User: I have a 91-residue minibinder designed against a putative bacterial transcriptional regulator. How does the starting design sit on it?

Target sequence: MSDRSTEPVKIEDEEELCCEDSHPSHSADVNAIPTEMLSVEKAQRLSEFLGFLADPNRLRILSILAAKEMCVGDLAAILEMNESAVSHQLRTLRAIRLVNFRKQGRHVFYSLQDRQILDFYRSAIEHIDTTT

Starting design: NEEEELESSIFELIDLAEDLYDRMGEMSPEELVEMIEFLIEIAEDILKDMPDNSKKSRIKKKGLRGLIKALSSLRNKYKKKVEEARKEENQ

Model: It lies against the target with its first two helices. The poses and binding changes described here are a computational model's predictions, not experimental observations.

On helix 1, the binder's Asp15, Glu18, Asp19 and Asp22 form salt bridges with the target's Arg91, Arg94 or both. The binder's Phe11 rests on the target's Glu83 and Ser84, and its Glu12 on Val72 and Val108. Helix 2 runs along the target's strand and loop residues from Phe101 to Val108, covering them with Met35, Phe38 and Ile42. The binder's Asp45 pairs with the target's Lys103, and its Glu5 and Asp49 with Arg106. This design is the baseline until a variant improves on it.

User: What happens with p.Ser9Thr/p.Asp15Ala/p.Glu18Arg/p.Glu41Leu in the binder?

Model: This variant is far less likely to bind, by the model, and the baseline stays. In the baseline, Ser9 hydrogen-bonds to the target's Arg106, Glu41 lies against its Lys103, Asp15 pairs with Arg91 and Arg94, and Glu18 with Arg91. The variant has no reliable pose, so its contacts are unknown. Removing acids and placing an arginine beside the target's arginines plausibly spoils the charge match, but no single mutation can be blamed.

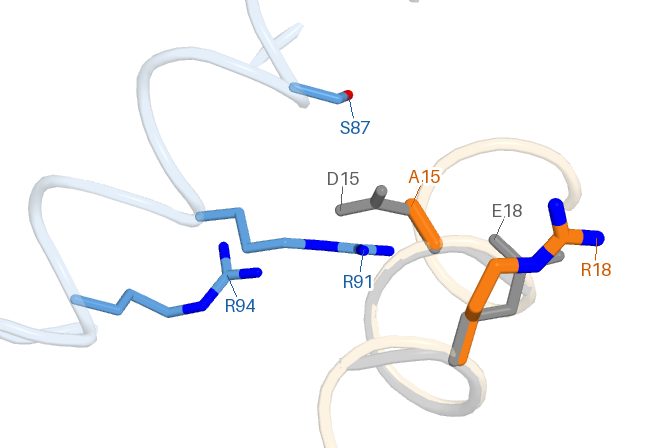
The binder's p.Asp15Ala/p.Glu18Arg, overlaid on the baseline pose near the target's Ser87, Arg91 and Arg94, with old side chains gray, new ones orange and target residues blue. Here and below, any dashes link polar atoms that lie close in one sampled model; only those that persist from model to model count as bonds in the text.

User: And p.Asp15Trp on its own?

Model: It is predicted to bind worse, so it is dropped. Asp15 has salt bridges to the target's Arg91 and Arg94, plus a backbone hydrogen bond with Arg91. Tryptophan trades these for packing against the target's Ser87, His88 and Arg91. The ring finds room, but its surface apparently cannot replace a negative charge between arginines.

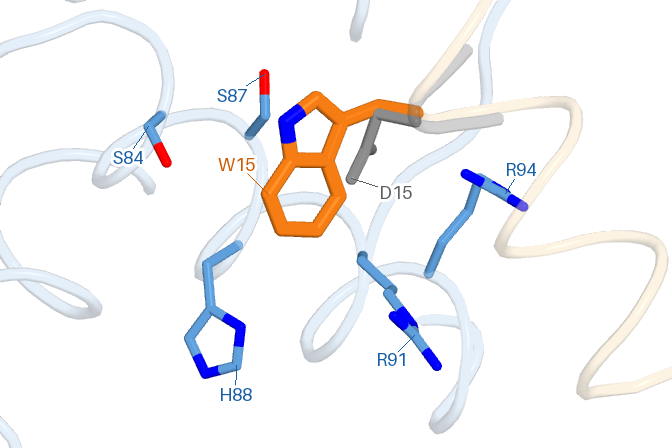
The binder's p.Asp15Trp with the target's Ser87, His88, Arg91 and Arg94.

User: What does p.Glu12His do?

Model: Predicted binding is essentially unchanged, and Glu12 stays. The glutamate lies on the target's Val72 and Val108 and hydrogen-bonds to its Tyr110. Histidine keeps all of that, packs against Tyr110 and adds a hydrogen bond to the target's Ser87. Extra contacts need not bring a gain, and this position does not seem to require a negative charge.

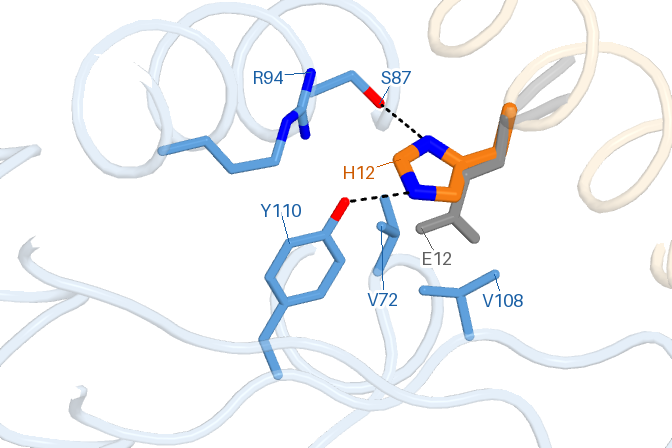
The binder's p.Glu12His among the target's Val72, Ser87, Val108 and Tyr110.

User: How about p.Ser54Thr?

Model: It comes out level in the prediction and is not kept. Position 54 is in a binder loop, where neither serine nor the similar threonine makes lasting contact with the target.

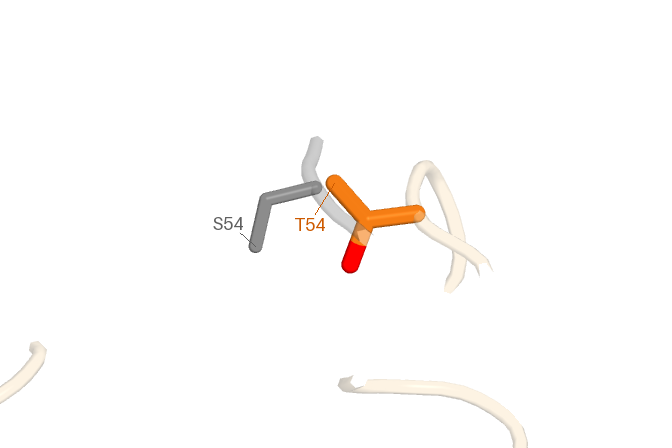
The binder's p.Ser54Thr, with no target residue near enough to draw.

User: What is the effect of p.Arg23Gly?

Model: The mutation is expected to reduce affinity, so the baseline holds. The binder's Arg23, on helix 1, sits close to the target's Arg94, a like charge, while glycine has no steady contact with the target. Relieving that repulsion might seem useful, so the contacts do not explain the loss.

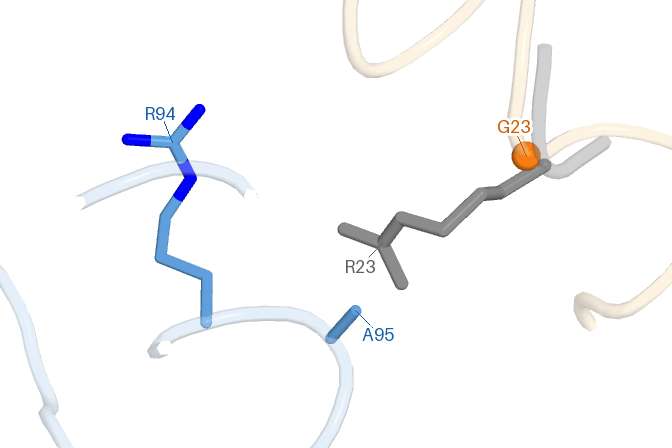
The binder's p.Arg23Gly beside the target's Arg94 and Ala95.

User: And p.Arg23Leu at the same position?

Model: That one comes out far behind the baseline in the prediction and is set aside. Leucine also removes the like charge without engaging the target, and the backbone hydrogen bond between the binder's Asp15 and the target's Arg91 disappears. Leucine suits helices, so glycine's flexibility cannot account for both results. Arg23 may help organize the binder's nearby acids, though that is only an inference.

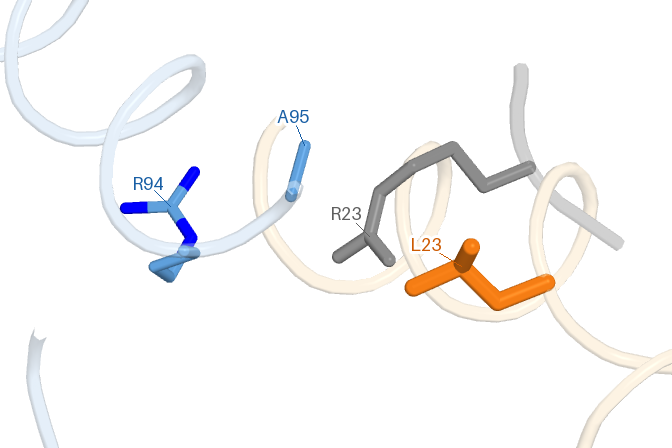
The binder's p.Arg23Leu beside the target's Arg94 and Ala95.

User: How does p.Asp19His fare?

Model: By the model, it is much less likely to bind, and Asp19 is retained. The aspartate lies against the target's Arg91 and forms a salt bridge with Arg94. With histidine, no dependable pose emerges. A bulkier, mostly neutral ring is probably a poor substitute for a compact acid in this positive patch.

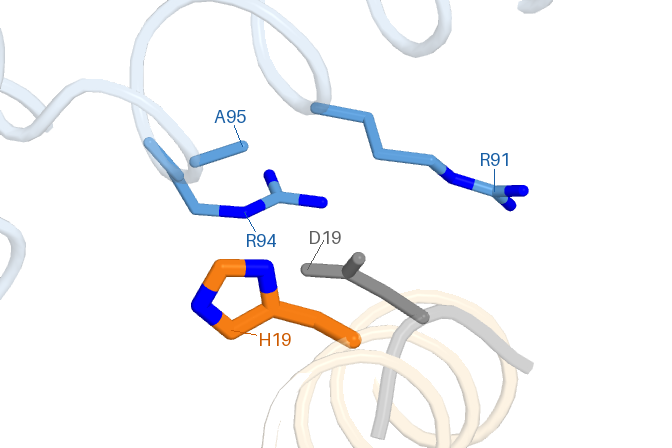
The binder's p.Asp19His near the target's Arg91, Arg94 and Ala95.

User: What about p.Glu12Gly?

Model: It is expected to hurt binding and is not adopted. Glycine gives up the glutamate's contacts with the target's Val72, Val108 and Tyr110. Elsewhere, the binder's Ser9 loses its hydrogen bond to the target's Arg106, while Phe11 gains contact with the target's Ser87. Since histidine is tolerated here, position 12 seems to need a side chain large enough to cover the valines. Glycine may also loosen the helix.

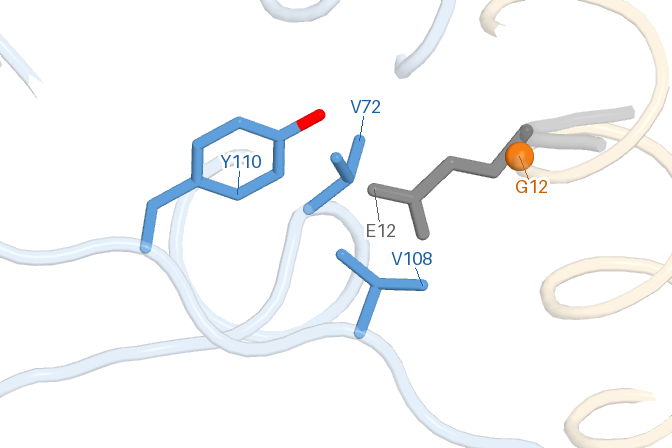
The binder's p.Glu12Gly facing the target's Val72, Val108 and Tyr110.

User: What comes of p.Ile42Leu?

Model: This variant is predicted to bind better and becomes the baseline. Ile42, on helix 2, packs against the target's Lys103 and Val108. Leucine keeps both and also reaches the target's Arg106, which the binder's Ile46 stops touching. On helix 1, Glu5 and Ser9 gain backbone hydrogen bonds with Arg106, and Phe11 meets the target's Ser87. Leucine branches farther from the backbone than isoleucine, which may fit better against the valine and the hydrocarbon stems of the lysine and arginine.

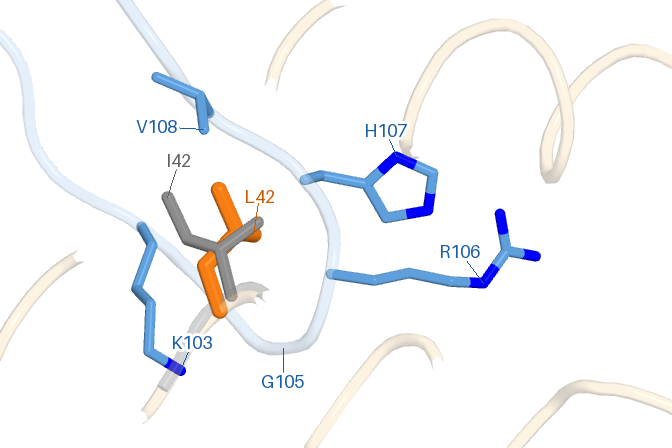
The binder's p.Ile42Leu with the target's Lys103, Arg106 and Val108.

User: With Leu42 in place, what does p.Ser9Ala/p.Ile36Ala/p.Phe38Thr/p.Lys79Arg do?

Model: The set is expected to enhance affinity, and all four mutations enter the baseline. Ala9 still rests on the target's Arg106 but lacks serine's hydrogen bonds. Phe38 covers the target's Phe101, Arg102 and Lys103, whereas Thr38 touches only Lys103, and the binder's Leu39 now packs on Phe101. Position 36 on helix 2 and position 79 on helix 3 have no steady target contact before or after.

The binder also loses Glu5's backbone hydrogen bond and Asp49's packing with the target's Arg106, and an Asp19 salt bridge with its Arg91. With mostly losses, the contacts do not readily explain the gain. A smaller residue 38 might let helix 2 settle differently, but no mutation can be credited individually.

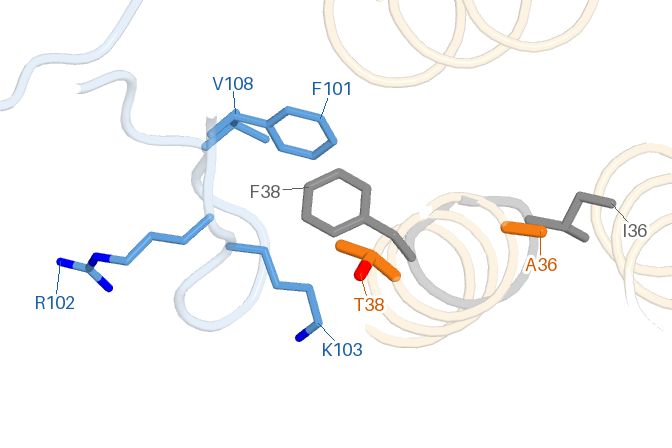
The binder's p.Phe38Thr/p.Ile36Ala, with the target's Phe101, Arg102, Lys103 and Val108.

User: How does p.Phe11Arg compare with that baseline?

Model: It is predicted to bind much worse, so Phe11 remains. The phenylalanine only grazes the target's Glu83, Ser84 and Ser87, yet with arginine there is no trustworthy pose. Those light contacts hardly explain so large a drop. Added positive charge may be unwelcome against this basic surface, despite the nearby Glu83.

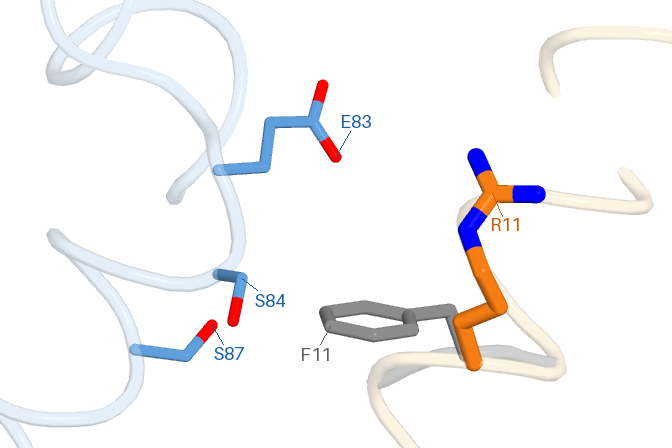
The binder's p.Phe11Arg, overlaid on the baseline pose by the target's Glu83, Ser84 and Ser87.

User: What happens with p.Leu42Glu?

Model: A large loss of affinity is expected, and the baseline keeps Leu42. Glutamate still lies against the target's Lys103 and Arg106, but forms no salt bridge with them and loses leucine's contact with Val108. The binder's Thr38 and Leu39 also come away from the target's Lys103 and Phe101, and Asp19 replaces Glu18 in pairing with its Arg91. Despite its positive neighbors, this spot appears to call for hydrophobic packing.

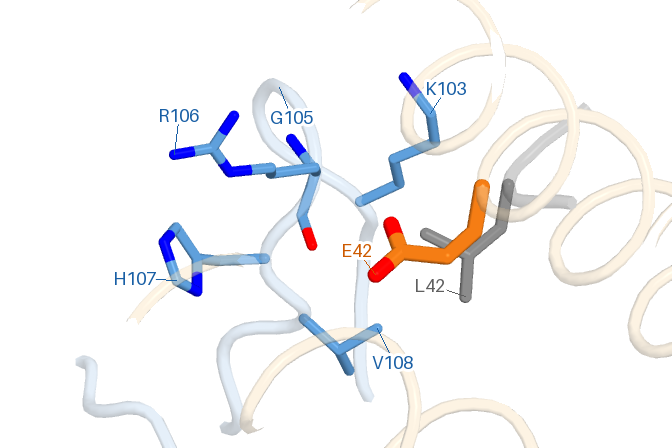
The binder's p.Leu42Glu with the target's Lys103, Arg106 and Val108.

User: And p.Glu12His/p.Thr38Phe/p.Leu42Gly/p.Asn53Asp?

Model: In the prediction this combination comes out far behind, and none of it is carried forward. His12 keeps the target's Val72 and Val108 and adds hydrogen bonds to its Ser87 and Tyr110. Phe38 extends from the target's Lys103 to Phe101, Arg102 and Val108, while loop position 53 stays out of contact. Gly42 merely brushes Lys103, giving up Arg106 and Val108. The binder's Leu39 and Asp45 lose packing on the target's Phe101 and Arg106, though Asp15 gains a hydrogen bond to its Ser87. Losing the leucine is a likely cause, consistent with p.Leu42Glu, but this variant does not isolate it.

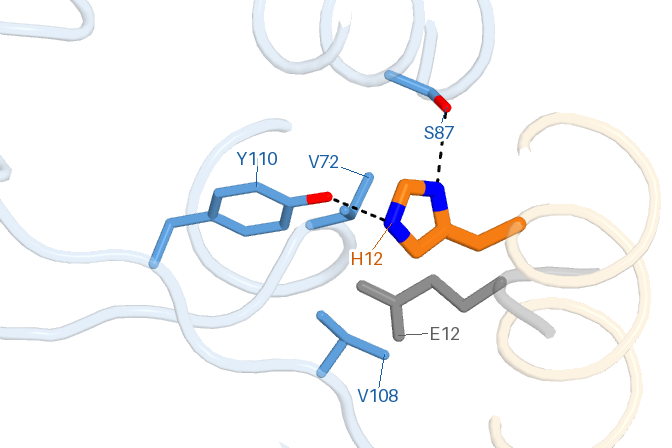
The binder's p.Glu12His, from this combination, with the target's Val72, Ser87, Val108 and Tyr110.

User: What does p.Glu88Ala do?

Model: It is expected neither to help nor to hurt, so the baseline stands. Position 88 is on the binder's helix 3, and neither glutamate nor alanine engages the target from there.

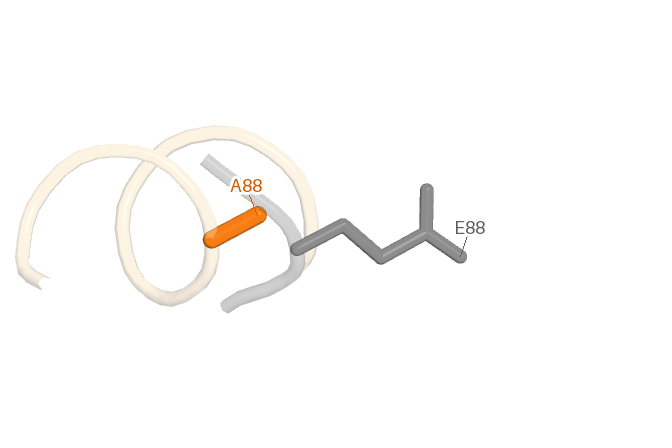
The binder's p.Glu88Ala, with no target residue close enough to show.

User: How about p.Phe11Lys/p.Glu12His/p.Thr38Phe/p.Glu88Ala?

Model: The model makes this variant less likely to bind, and it is left behind. Lys11 loses phenylalanine's light touch on the target's Glu83, Ser84 and Ser87. His12 and Phe38 make the same added contacts as in the previous combination, Ala88 makes none, and the binder's Ile46 regains the target's Arg106. However, the binder's Asp15 loses its salt bridges with the target's Arg91 and Arg94, and Leu16 leaves Arg94. Lys11 is a reasonable suspect given p.Phe11Arg, although the return of Phe38 could also contribute.

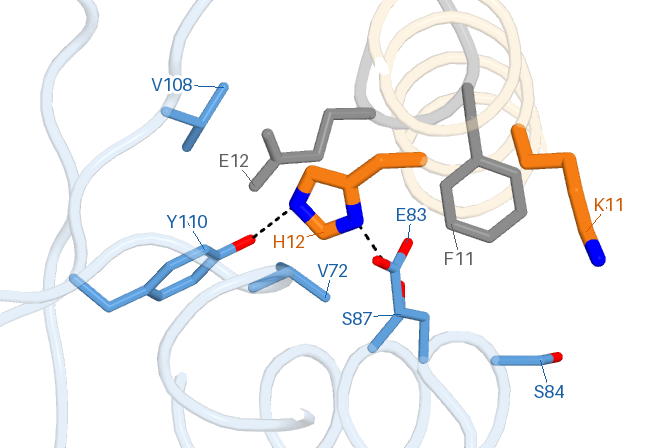
The binder's p.Glu12His/p.Phe11Lys near the target's Val72, Glu83, Ser84, Ser87, Val108 and Tyr110.

User: What is the outcome of p.Glu18Asp?

Model: Predicted affinity stays about the same, and Glu18 is kept. Its salt bridge with the target's Arg91 fades to a glancing contact with the shorter aspartate, while the binder's Glu12 gains packing on the target's Tyr110. That bridge seems dispensable, perhaps because the charge is preserved and neighboring acids still engage Arg91.

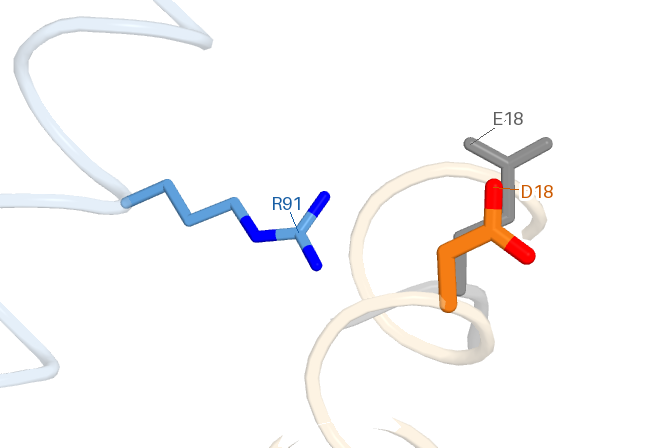
The binder's p.Glu18Asp beside the target's Arg91.

User: Which design is best overall?

Model: The baseline carrying p.Ser9Ala/p.Ile36Ala/p.Phe38Thr/p.Ile42Leu/p.Lys79Arg. It is predicted to bind far better than the starting design, with a confidently modelled interface.

Its sequence: NEEEELESAIFELIDLAEDLYDRMGEMSPEELVEMAETLIELAEDILKDMPDNSKKSRIKKKGLRGLIKALSSLRNKYRKKVEEARKEENQ

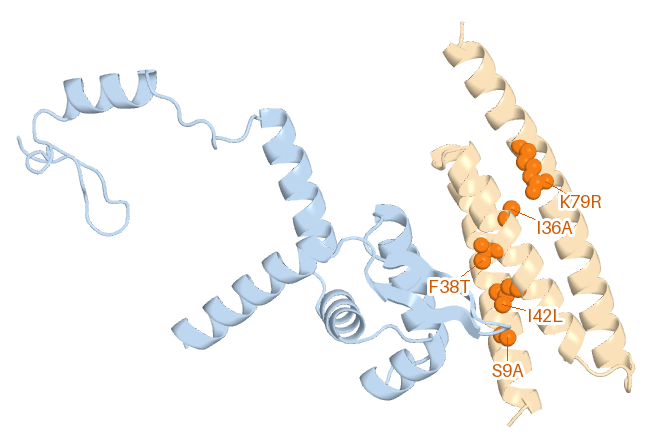
The whole final complex, with the target pale blue, the binder pale orange and side chains that differ from the start as orange spheres.

User: So what does this target want from a binder?

Model: The predictions favor acids around a hydrophobic center. On helix 1, they favor Asp15 and Asp19 facing the target's Arg91 and Arg94, supported by Asp22 and either acid at 18. Position 12 needs enough side chain to cover the target's Val72 and Val108, and glutamate or histidine serves. Phe11 and Arg23 are best retained, although their contacts do not show why.

On helix 2, leucine is the preferred residue tried at 42, against the target's Lys103, Arg106 and Val108. In the best design, the binder's Leu16, Met35 and Leu39 cover the target's Phe101, and its Glu2, Glu5, Glu31, Asp45 and Asp49 pair with the target's Arg97, Lys103 or Arg106, though none of these is tested by mutation. Ala9 and Thr38 are supported only as part of a group.

The predictions argue against replacing the binder's acids at 15 or 19, putting positive charge at 11, glycine at 12 or an acid at 42, and probably against glycine at 42. Mutations away from the interface, at 54 and 88, offer no expected gain.